# Mutating a minibinder against ribosomal RNA small subunit methyltransferase D

The target is ribosomal RNA small subunit methyltransferase D from Enterobacteriaceae.

Target sequence: MVDARCLDCFAGSGALGLEALSRYAADATLLEMDRAVSQQLQKNLATLKAANARVVNANTLAFLAQPGTPHHVVFVDPPFRKGLLEETLQLLETKGWLADDALIYVESEWKRSAARSGELGIIP

Starting binder sequence: MKKKKKKRYILKIFLEGEGGLDVVEISASKEVSKVWKEVFEIQEEAKKKSKSPEEFRERFMSYLIKFLEERGFEYKLRKILLQ

The two are predicted to dock like this:
């Protein structure tokens, strides 16, 4: 997948979006609502010289409620709330955030020991 | 109209397994949020009936595959090995 646009809806550490950038994505948008976490993520991007990644400090549902642009790879790994994941998927689909044949990576709470997720290459 | 007929999204669900991850790739043509909701309910049922992580993993996979086949979803199973 050349020139893939990636959206990490609940970025946290940014591990998923950064992994996509290292392997195939042309750019990545990382959404993180917590200001301190987003600031640390921005520092980490600067250290890694990740010019094609950007952090948006925003509430994910509010951000996605706007008209979107198509993204080819989307990560949805929200904190513990089953309704939040469902709401996010609904906005992604209805507001135009998904390209044709978009890959939607959903990591659920059942993946408790995922400390090695970034190393496993969860990318196709 | 925002209905997306013929469009296809691929939901990738990851489960921790022995020496790697098991991945279920589900092709959904619309209403991916509802597909996820049903998968989540299957997960919760499997957790309720299981007494160990290994039993949960086997039960969840079994229930999920049964659901996908009964509903006619196109899906693919993959395994990602650690190192």

Every structure and binding effect described here is predicted by computation, not measured.

1. Binder Leu21, in the second strand, has no steady contact with the target. Is Leu21 to Val predicted to bind worse than the parent (the best design so far, here the starting one)? Result: No, about the same, so the mutation is dropped. Valine makes no steady contact either. The pose shifts, trading backbone hydrogen bonds around binder residues 7 to 10 with no apparent net effect.

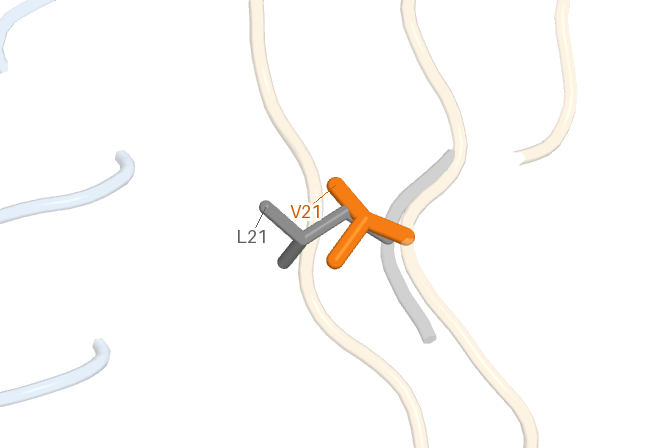
Leu21 to Val, with the parent laid onto the mutant's pose and no target residue near enough to draw; close-ups show old side chains gray, new ones orange and target residues blue. Here and below, any dashes link polar atoms that lie close in one sampled model; only those that persist from model to model count as bonds in the text.

2. Binder Ile80, in the third strand, also lacks a steady contact. Does Ile80 to Val give better predicted affinity than the parent has? Result: No, about equal, and the parent stays. Valine rests against target Glu119, while binder Lys12 loses its hydrogen bond to target Tyr105. Neither change seems to matter much.

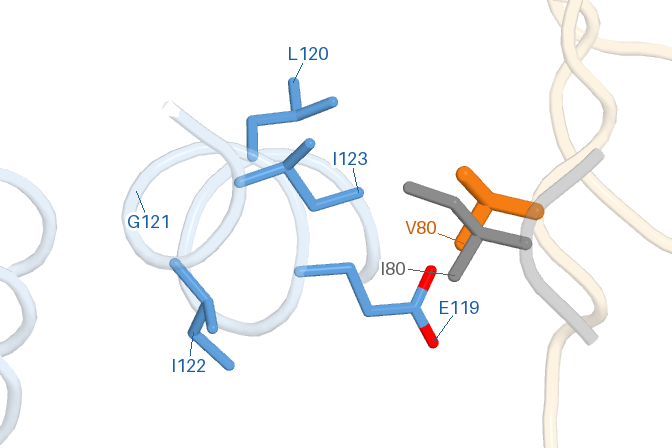
Ile80 to Val, with target Glu119 through Ile123.

3. Binder Gln43, in the first helix, hydrogen-bonds to target Ser108. Would swapping the parent for the Gln43 to Tyr mutant improve predicted binding? Result: No, it is a lateral change and is not kept. The pose shifts and tyrosine lies against target Trp110. Ring packing may make up for the lost hydrogen bond.

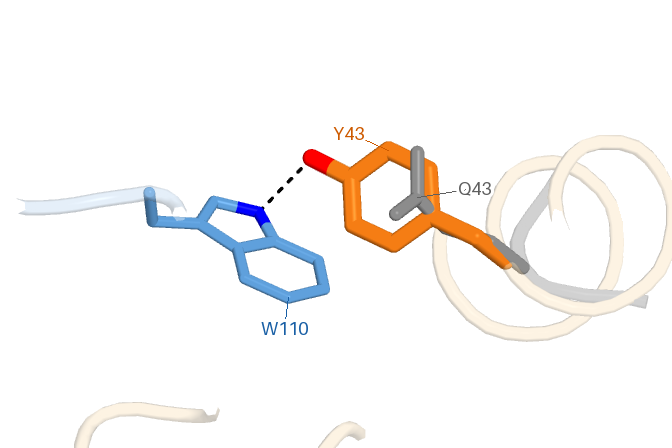
Gln43 to Tyr, with target Trp110 and the parent laid onto the mutant's pose.

4. Binder Leu11, in the first strand, packs against target Ile104 and Val106. What is the call on Leu11 to Glu: keep, cut or indifferent? Result: Cut; predicted binding worsens. The mutant has no reliable pose, so its contacts cannot be read. Burying a carboxylate among these nonpolar side chains is probably costly.

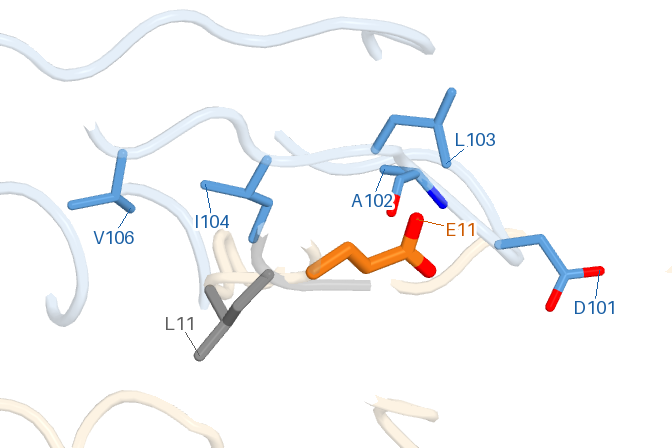
Leu11 to Glu, laid onto the parent's pose, with target residues including Ile104 and Val106.

5. Binder Tyr9, in the first strand, lies against target Glu93, Leu98 and Ile104. Is Tyr9 to Trp predicted to bind worse than the parent? Result: No, about the same, and tyrosine stays. Tryptophan keeps target Leu98 and Ile104 and exchanges Glu93 for Ala102. Either aromatic ring seems able to cover this mostly nonpolar patch.

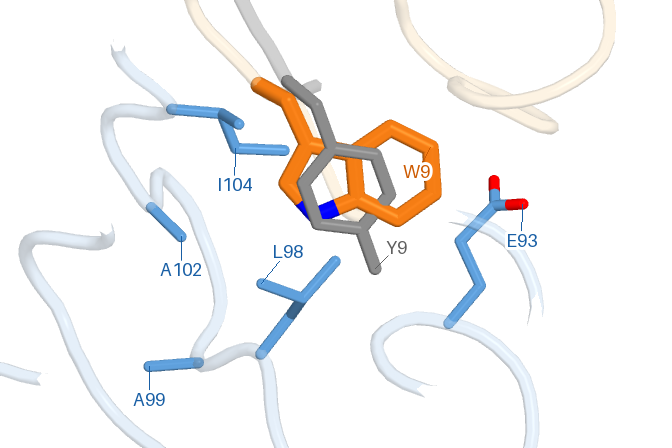
Tyr9 to Trp, with target residues including Glu93, Leu98, Ala102 and Ile104.

6. Binder Lys37, in the first helix, rests on target Glu86. Does Lys37 to Ile give better predicted affinity than the parent has? Result: No, about equal, so lysine remains. The pose shifts, and isoleucine only grazes target Lys82 and Glu86. The positive charge here apparently adds little, despite its acidic neighbour.

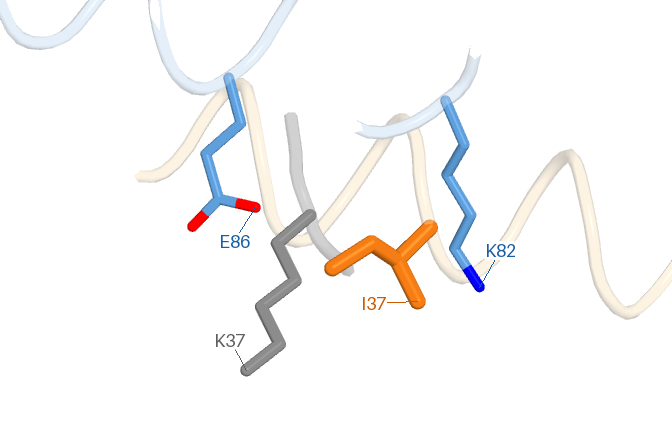
Lys37 to Ile, with target Lys82 and Glu86.

7. Binder Gln43 still makes its hydrogen bond to target Ser108. Would taking Gln43 to Leu in place of the parent improve predicted binding? Result: No, this is a lateral move, and the parent stands. As with tyrosine, the pose shifts and the new side chain meets target Trp110. Polar bonding and nonpolar packing seem about equally useful here.

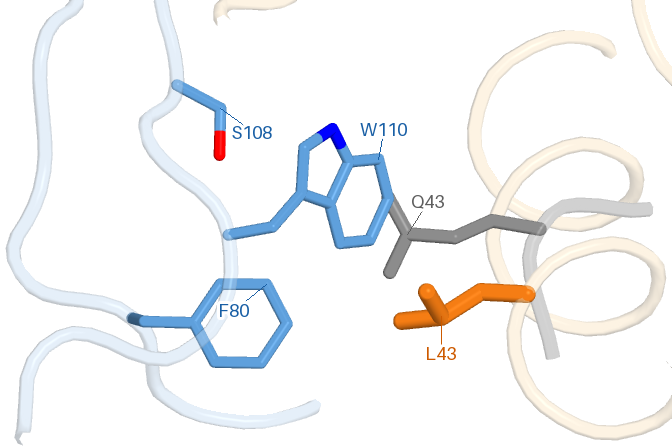
Gln43 to Leu, with target Phe80, Ser108 and Trp110.

8. Binder Lys47, in the first helix, makes no steady target contact. Should Lys47 to Arg be kept or cut, or is it indifferent? Result: Keep; predicted binding improves, and this mutant becomes the parent. Arginine hydrogen-bonds to the backbone of target Glu109 and packs against Trp110. Its flat guanidinium group, good at both donating hydrogen bonds and lying against rings, probably grips this loop as lysine cannot.

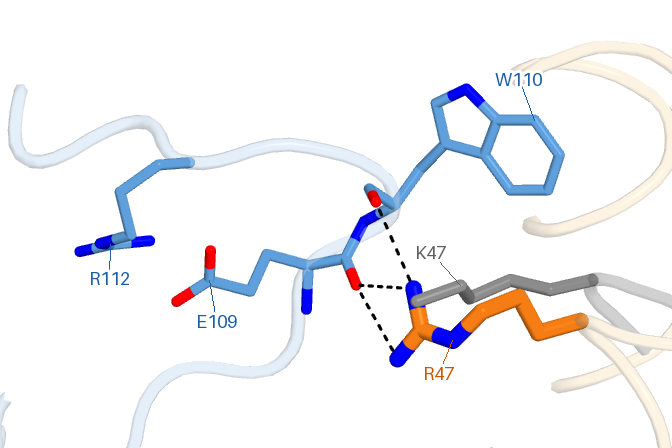
Lys47 to Arg, with target Glu109, Trp110 and Arg112.

9. Binder Phe14, in the first strand, packs against target Tyr105 and Glu107 and makes backbone hydrogen bonds with Val106 and Ser108. Is Phe14 to Thr predicted to bind worse than the parent? Result: Yes, it binds worse and is dropped. Only the backbone link to target Ser108 survives, and binder Leu15 stops packing on that residue. Threonine suits strands but is probably too small to replace the ring.

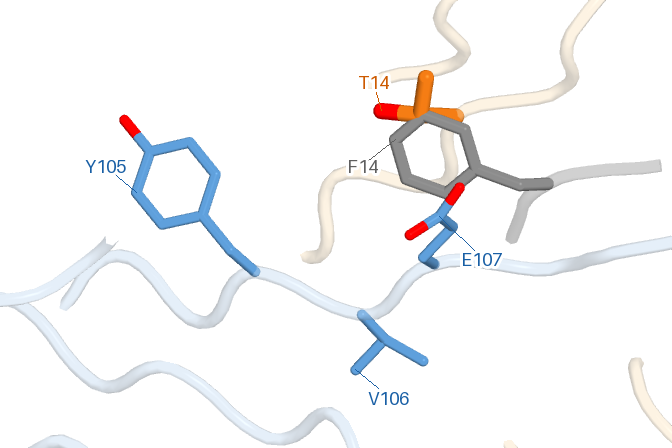
Phe14 to Thr, with target Tyr105, Val106 and Glu107.

10. Binder Phe56, in the second helix, sits against target Trp110. Does Phe56 to Leu give better predicted affinity than the parent has? Result: No, poorer, so phenylalanine stays. No dependable pose emerges to explain the loss. Leucine is also nonpolar, which suggests that the ring's size and flat shape matter.

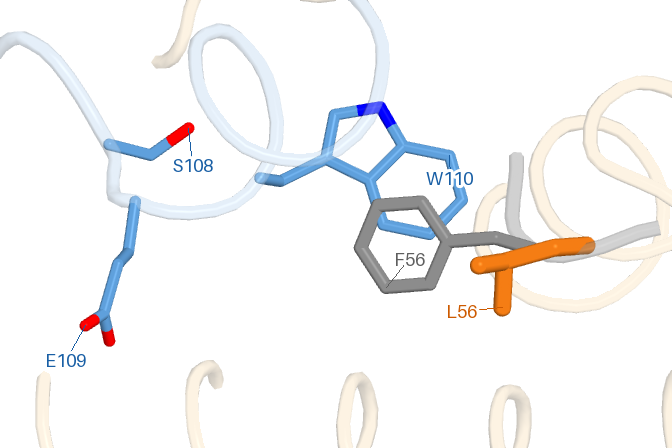
Phe56 to Leu, with target Ser108, Glu109 and Trp110.

11. Binder Lys12, in the first strand, packs against and hydrogen-bonds to target Tyr105, while its backbone pairs with Ile104 and Val106. Would swapping the parent for the Lys12 to Ile mutant improve predicted binding? Result: Yes, a large improvement, and this becomes the parent, with Arg47 retained. Isoleucine gives up the side-chain hydrogen bond but keeps the backbone pairing and covers both target Leu103 and Tyr105. Elsewhere, binder Ser50 meets target Trp110 and binder Arg47 meets target Arg112, despite their like charges, while binder Leu11 leaves target Val106. A nonpolar side chain branched at its beta carbon likely both fits this surface and steadies the strand.

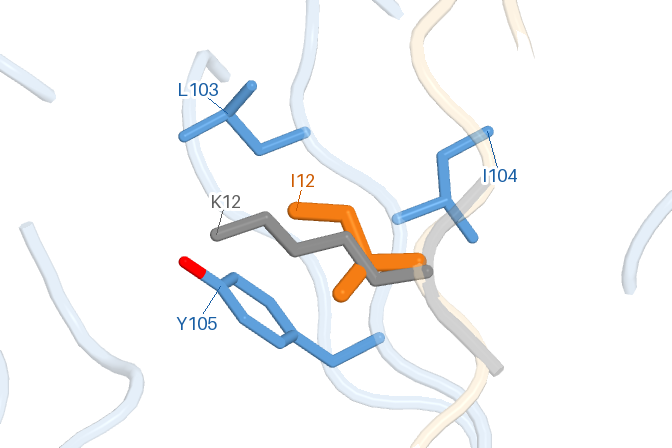
Lys12 to Ile, with target Leu103, Ile104 and Tyr105.

12. Binder Ile10, in the first strand, packs on target Leu103 and forms backbone hydrogen bonds with Ala102 and Ile104. What is the call on Ile10 to Pro: keep, cut or indifferent? Result: Cut; predicted binding worsens greatly. The mutant finds no reliable pose. Proline has no backbone NH to donate and bends strands, so it probably disrupts the pairing between the two proteins.

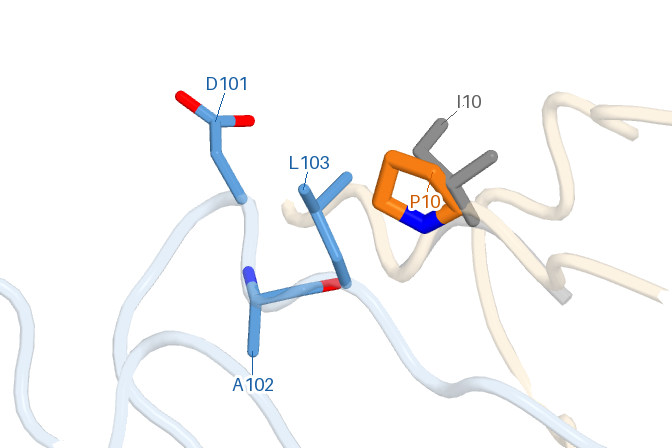
Ile10 to Pro, with target Asp101, Ala102 and Leu103.

13. Binder Phe56 now touches both Glu109 and Trp110 of the target. Is Phe56 to Tyr predicted to bind worse than the parent? Result: Yes, it binds worse and is set aside. Tyrosine keeps both contacts and adds a hydrogen bond to target Ser108, so the contacts do not explain the loss. Together with the leucine mutant, this suggests a preference for a ring without a polar tip.

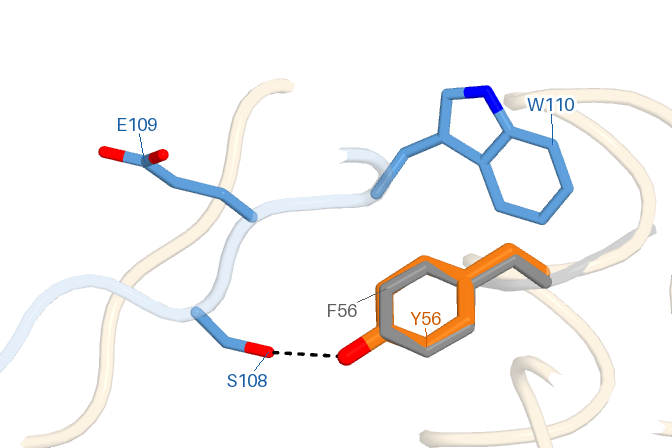
Phe56 to Tyr, with target Ser108, Glu109 and Trp110.

14. Binder Lys7, in the loop before the first strand, just brushes target Leu98 and Asp100. Does Lys7 to Arg give better predicted affinity than the parent has? Result: No, poorer, and lysine is retained. Arginine forms a salt bridge with target Asp100 and a hydrogen bond to the Leu98 backbone. These favorable-looking contacts leave the setback unexplained.

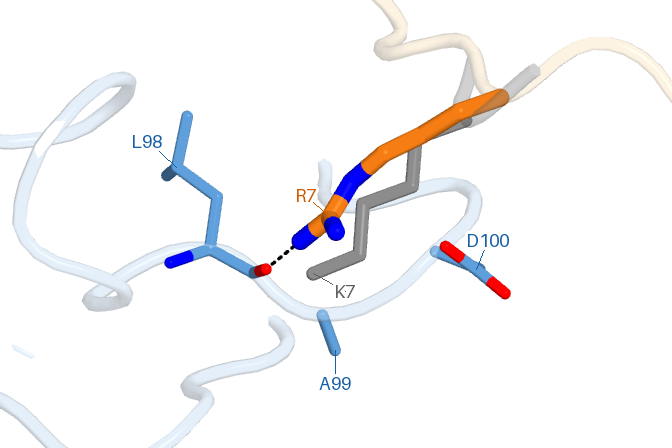
Lys7 to Arg, with target Leu98, Ala99 and Asp100.

15. Binder Ile12 covers target Leu103 and Tyr105 and pairs through its backbone with Ile104 and Val106. Would replacing the parent with the Ile12 to Leu mutant improve predicted binding? Result: No, it is a large setback, and isoleucine stays. The backbone bonds persist, but the side-chain packing disappears. Binder Phe14, Leu15 and Arg47 also lose their packing on target Val106, Ser108 and Arg112, respectively. Leucine is the same size but branches farther out, so shape appears to matter beyond hydrophobicity.

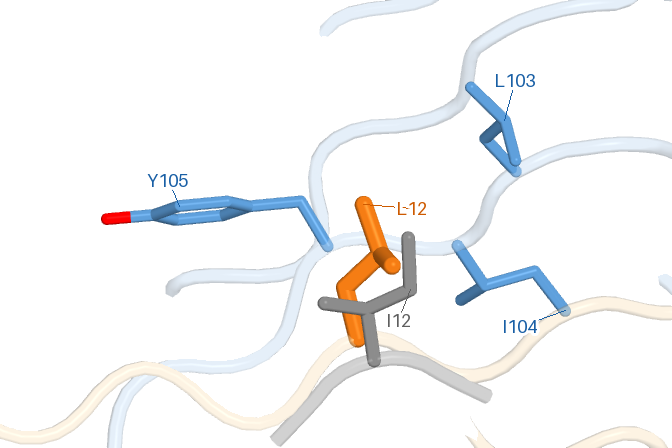
Ile12 to Leu, with target Leu103, Ile104 and Tyr105.

16. Binder Ser50, in the loop after the first helix, touches target Trp110. Is Ser50 to Ala one to keep, one to cut, or indifferent? Result: Indifferent; predicted binding is flat, and the parent is unchanged. Alanine makes the same contact, so the hydroxyl seems dispensable.

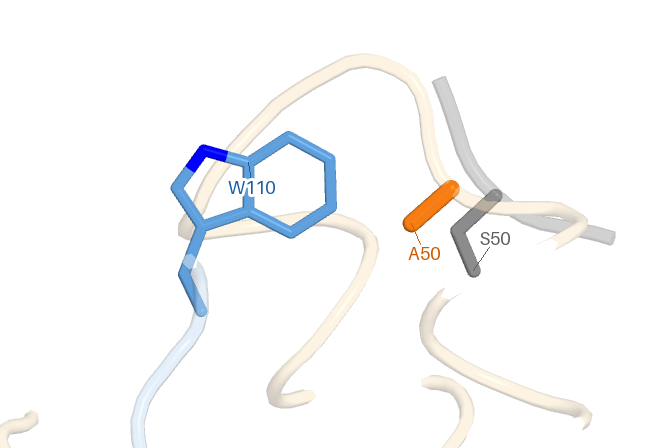
Ser50 to Ala, with target Trp110.

17. Binder Glu31, in the loop before the first helix, hydrogen-bonds through its backbone to target Glu93. Is Glu31 to Leu predicted to bind worse than the parent? Result: Yes, it binds worse and is not kept. That bond survives, and binder Ser33 gains hydrogen bonds to target Glu93. However, binder Arg8 loses its salt bridge with target Asp101, and binder Tyr9 and Arg47 come away from target Glu93 and Arg112, respectively. The cost may be indirect, arising from these losses.

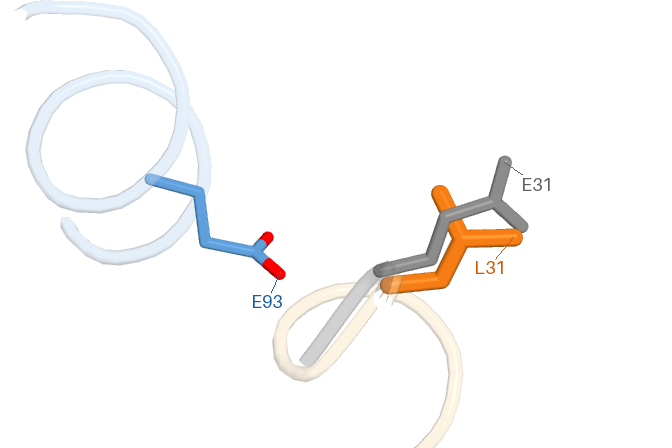
Glu31 to Leu, with target Glu93.

18. Binder Leu11 now packs against target Ile104. Does Leu11 to Ala give better predicted affinity than the parent has? Result: No, far poorer, so leucine remains. The pose shifts: alanine touches target Tyr105 and takes up the backbone bonds to Ile104 and Val106 that binder Ile12 makes in the parent. Binder Arg8 loses its bonds to target Asp101. The strand seems to slip by a residue, and, as with glutamate, the likely cause is removal of a bulky nonpolar anchor.

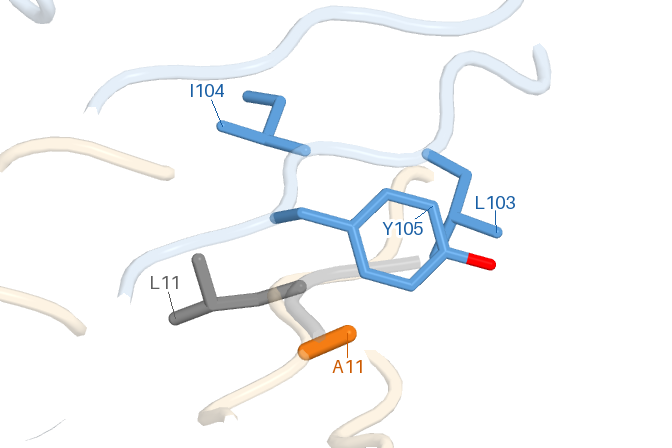
Leu11 to Ala, with target Leu103, Ile104 and Tyr105 and the parent laid onto the mutant's pose.

19. Binder Ile13, in the first strand, only skims target Val106 and Ser108. Would swapping the parent for the Ile13 to Ser mutant improve predicted binding? Result: No, it is a large setback and is dropped. In a shifted pose, serine touches and hydrogen-bonds to target Tyr105 and makes the backbone bonds to Val106 and Ser108 that binder Phe14 makes in the parent. Binder Arg8 again loses its bonds to target Asp101. Despite its light contact, isoleucine may hold the strand in register.

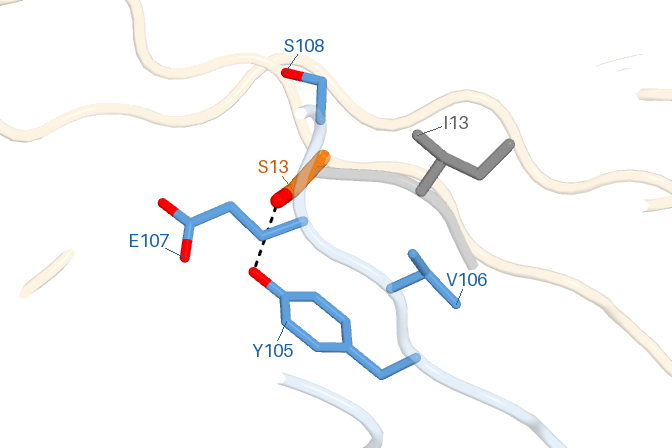
Ile13 to Ser, with target Tyr105 through Ser108 and the parent laid onto the mutant's pose.

The best design overall carries Lys47 to Arg and Lys12 to Ile. It has a confidently modelled interface and is predicted to bind far better than the starting design.

Final binder sequence: MKKKKKKRYILIIFLEGEGGLDVVEISASKEVSKVWKEVFEIQEEARKKSKSPEEFRERFMSYLIKFLEERGFEYKLRKILLQ

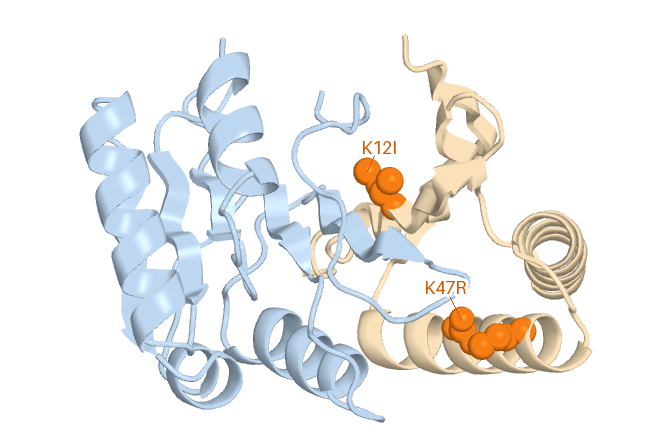
The whole final complex, with the target pale blue, the binder pale orange and the side chains that differ from the start as orange spheres.

For this target, the predictions favor a binder strand paired backbone to backbone with target residues 101 to 108. Along that strand they favor an aromatic residue at binder position 9, isoleucine at 10 and 13, leucine at 11 and phenylalanine at 14. Position 12 is especially sensitive to shape, with isoleucine preferred over both lysine and leucine against target Leu103 and Tyr105.

At the target loop around Trp110, they favor arginine at binder position 47 and phenylalanine at 56, while positions 43 and 50 tolerate the alternatives tried. Binder Val32, Ser33 and Trp36 cover the target helix bearing Leu89 and Glu93, though no mutant tests them.

The predictions argue against proline in the pairing strand, a charge at binder position 11, and small side chains at 11, 13 or 14. They also disfavor leucine at 31 or 56, tyrosine at 56 and arginine at 7. As those last two show, an added hydrogen bond or salt bridge does not by itself improve predicted binding.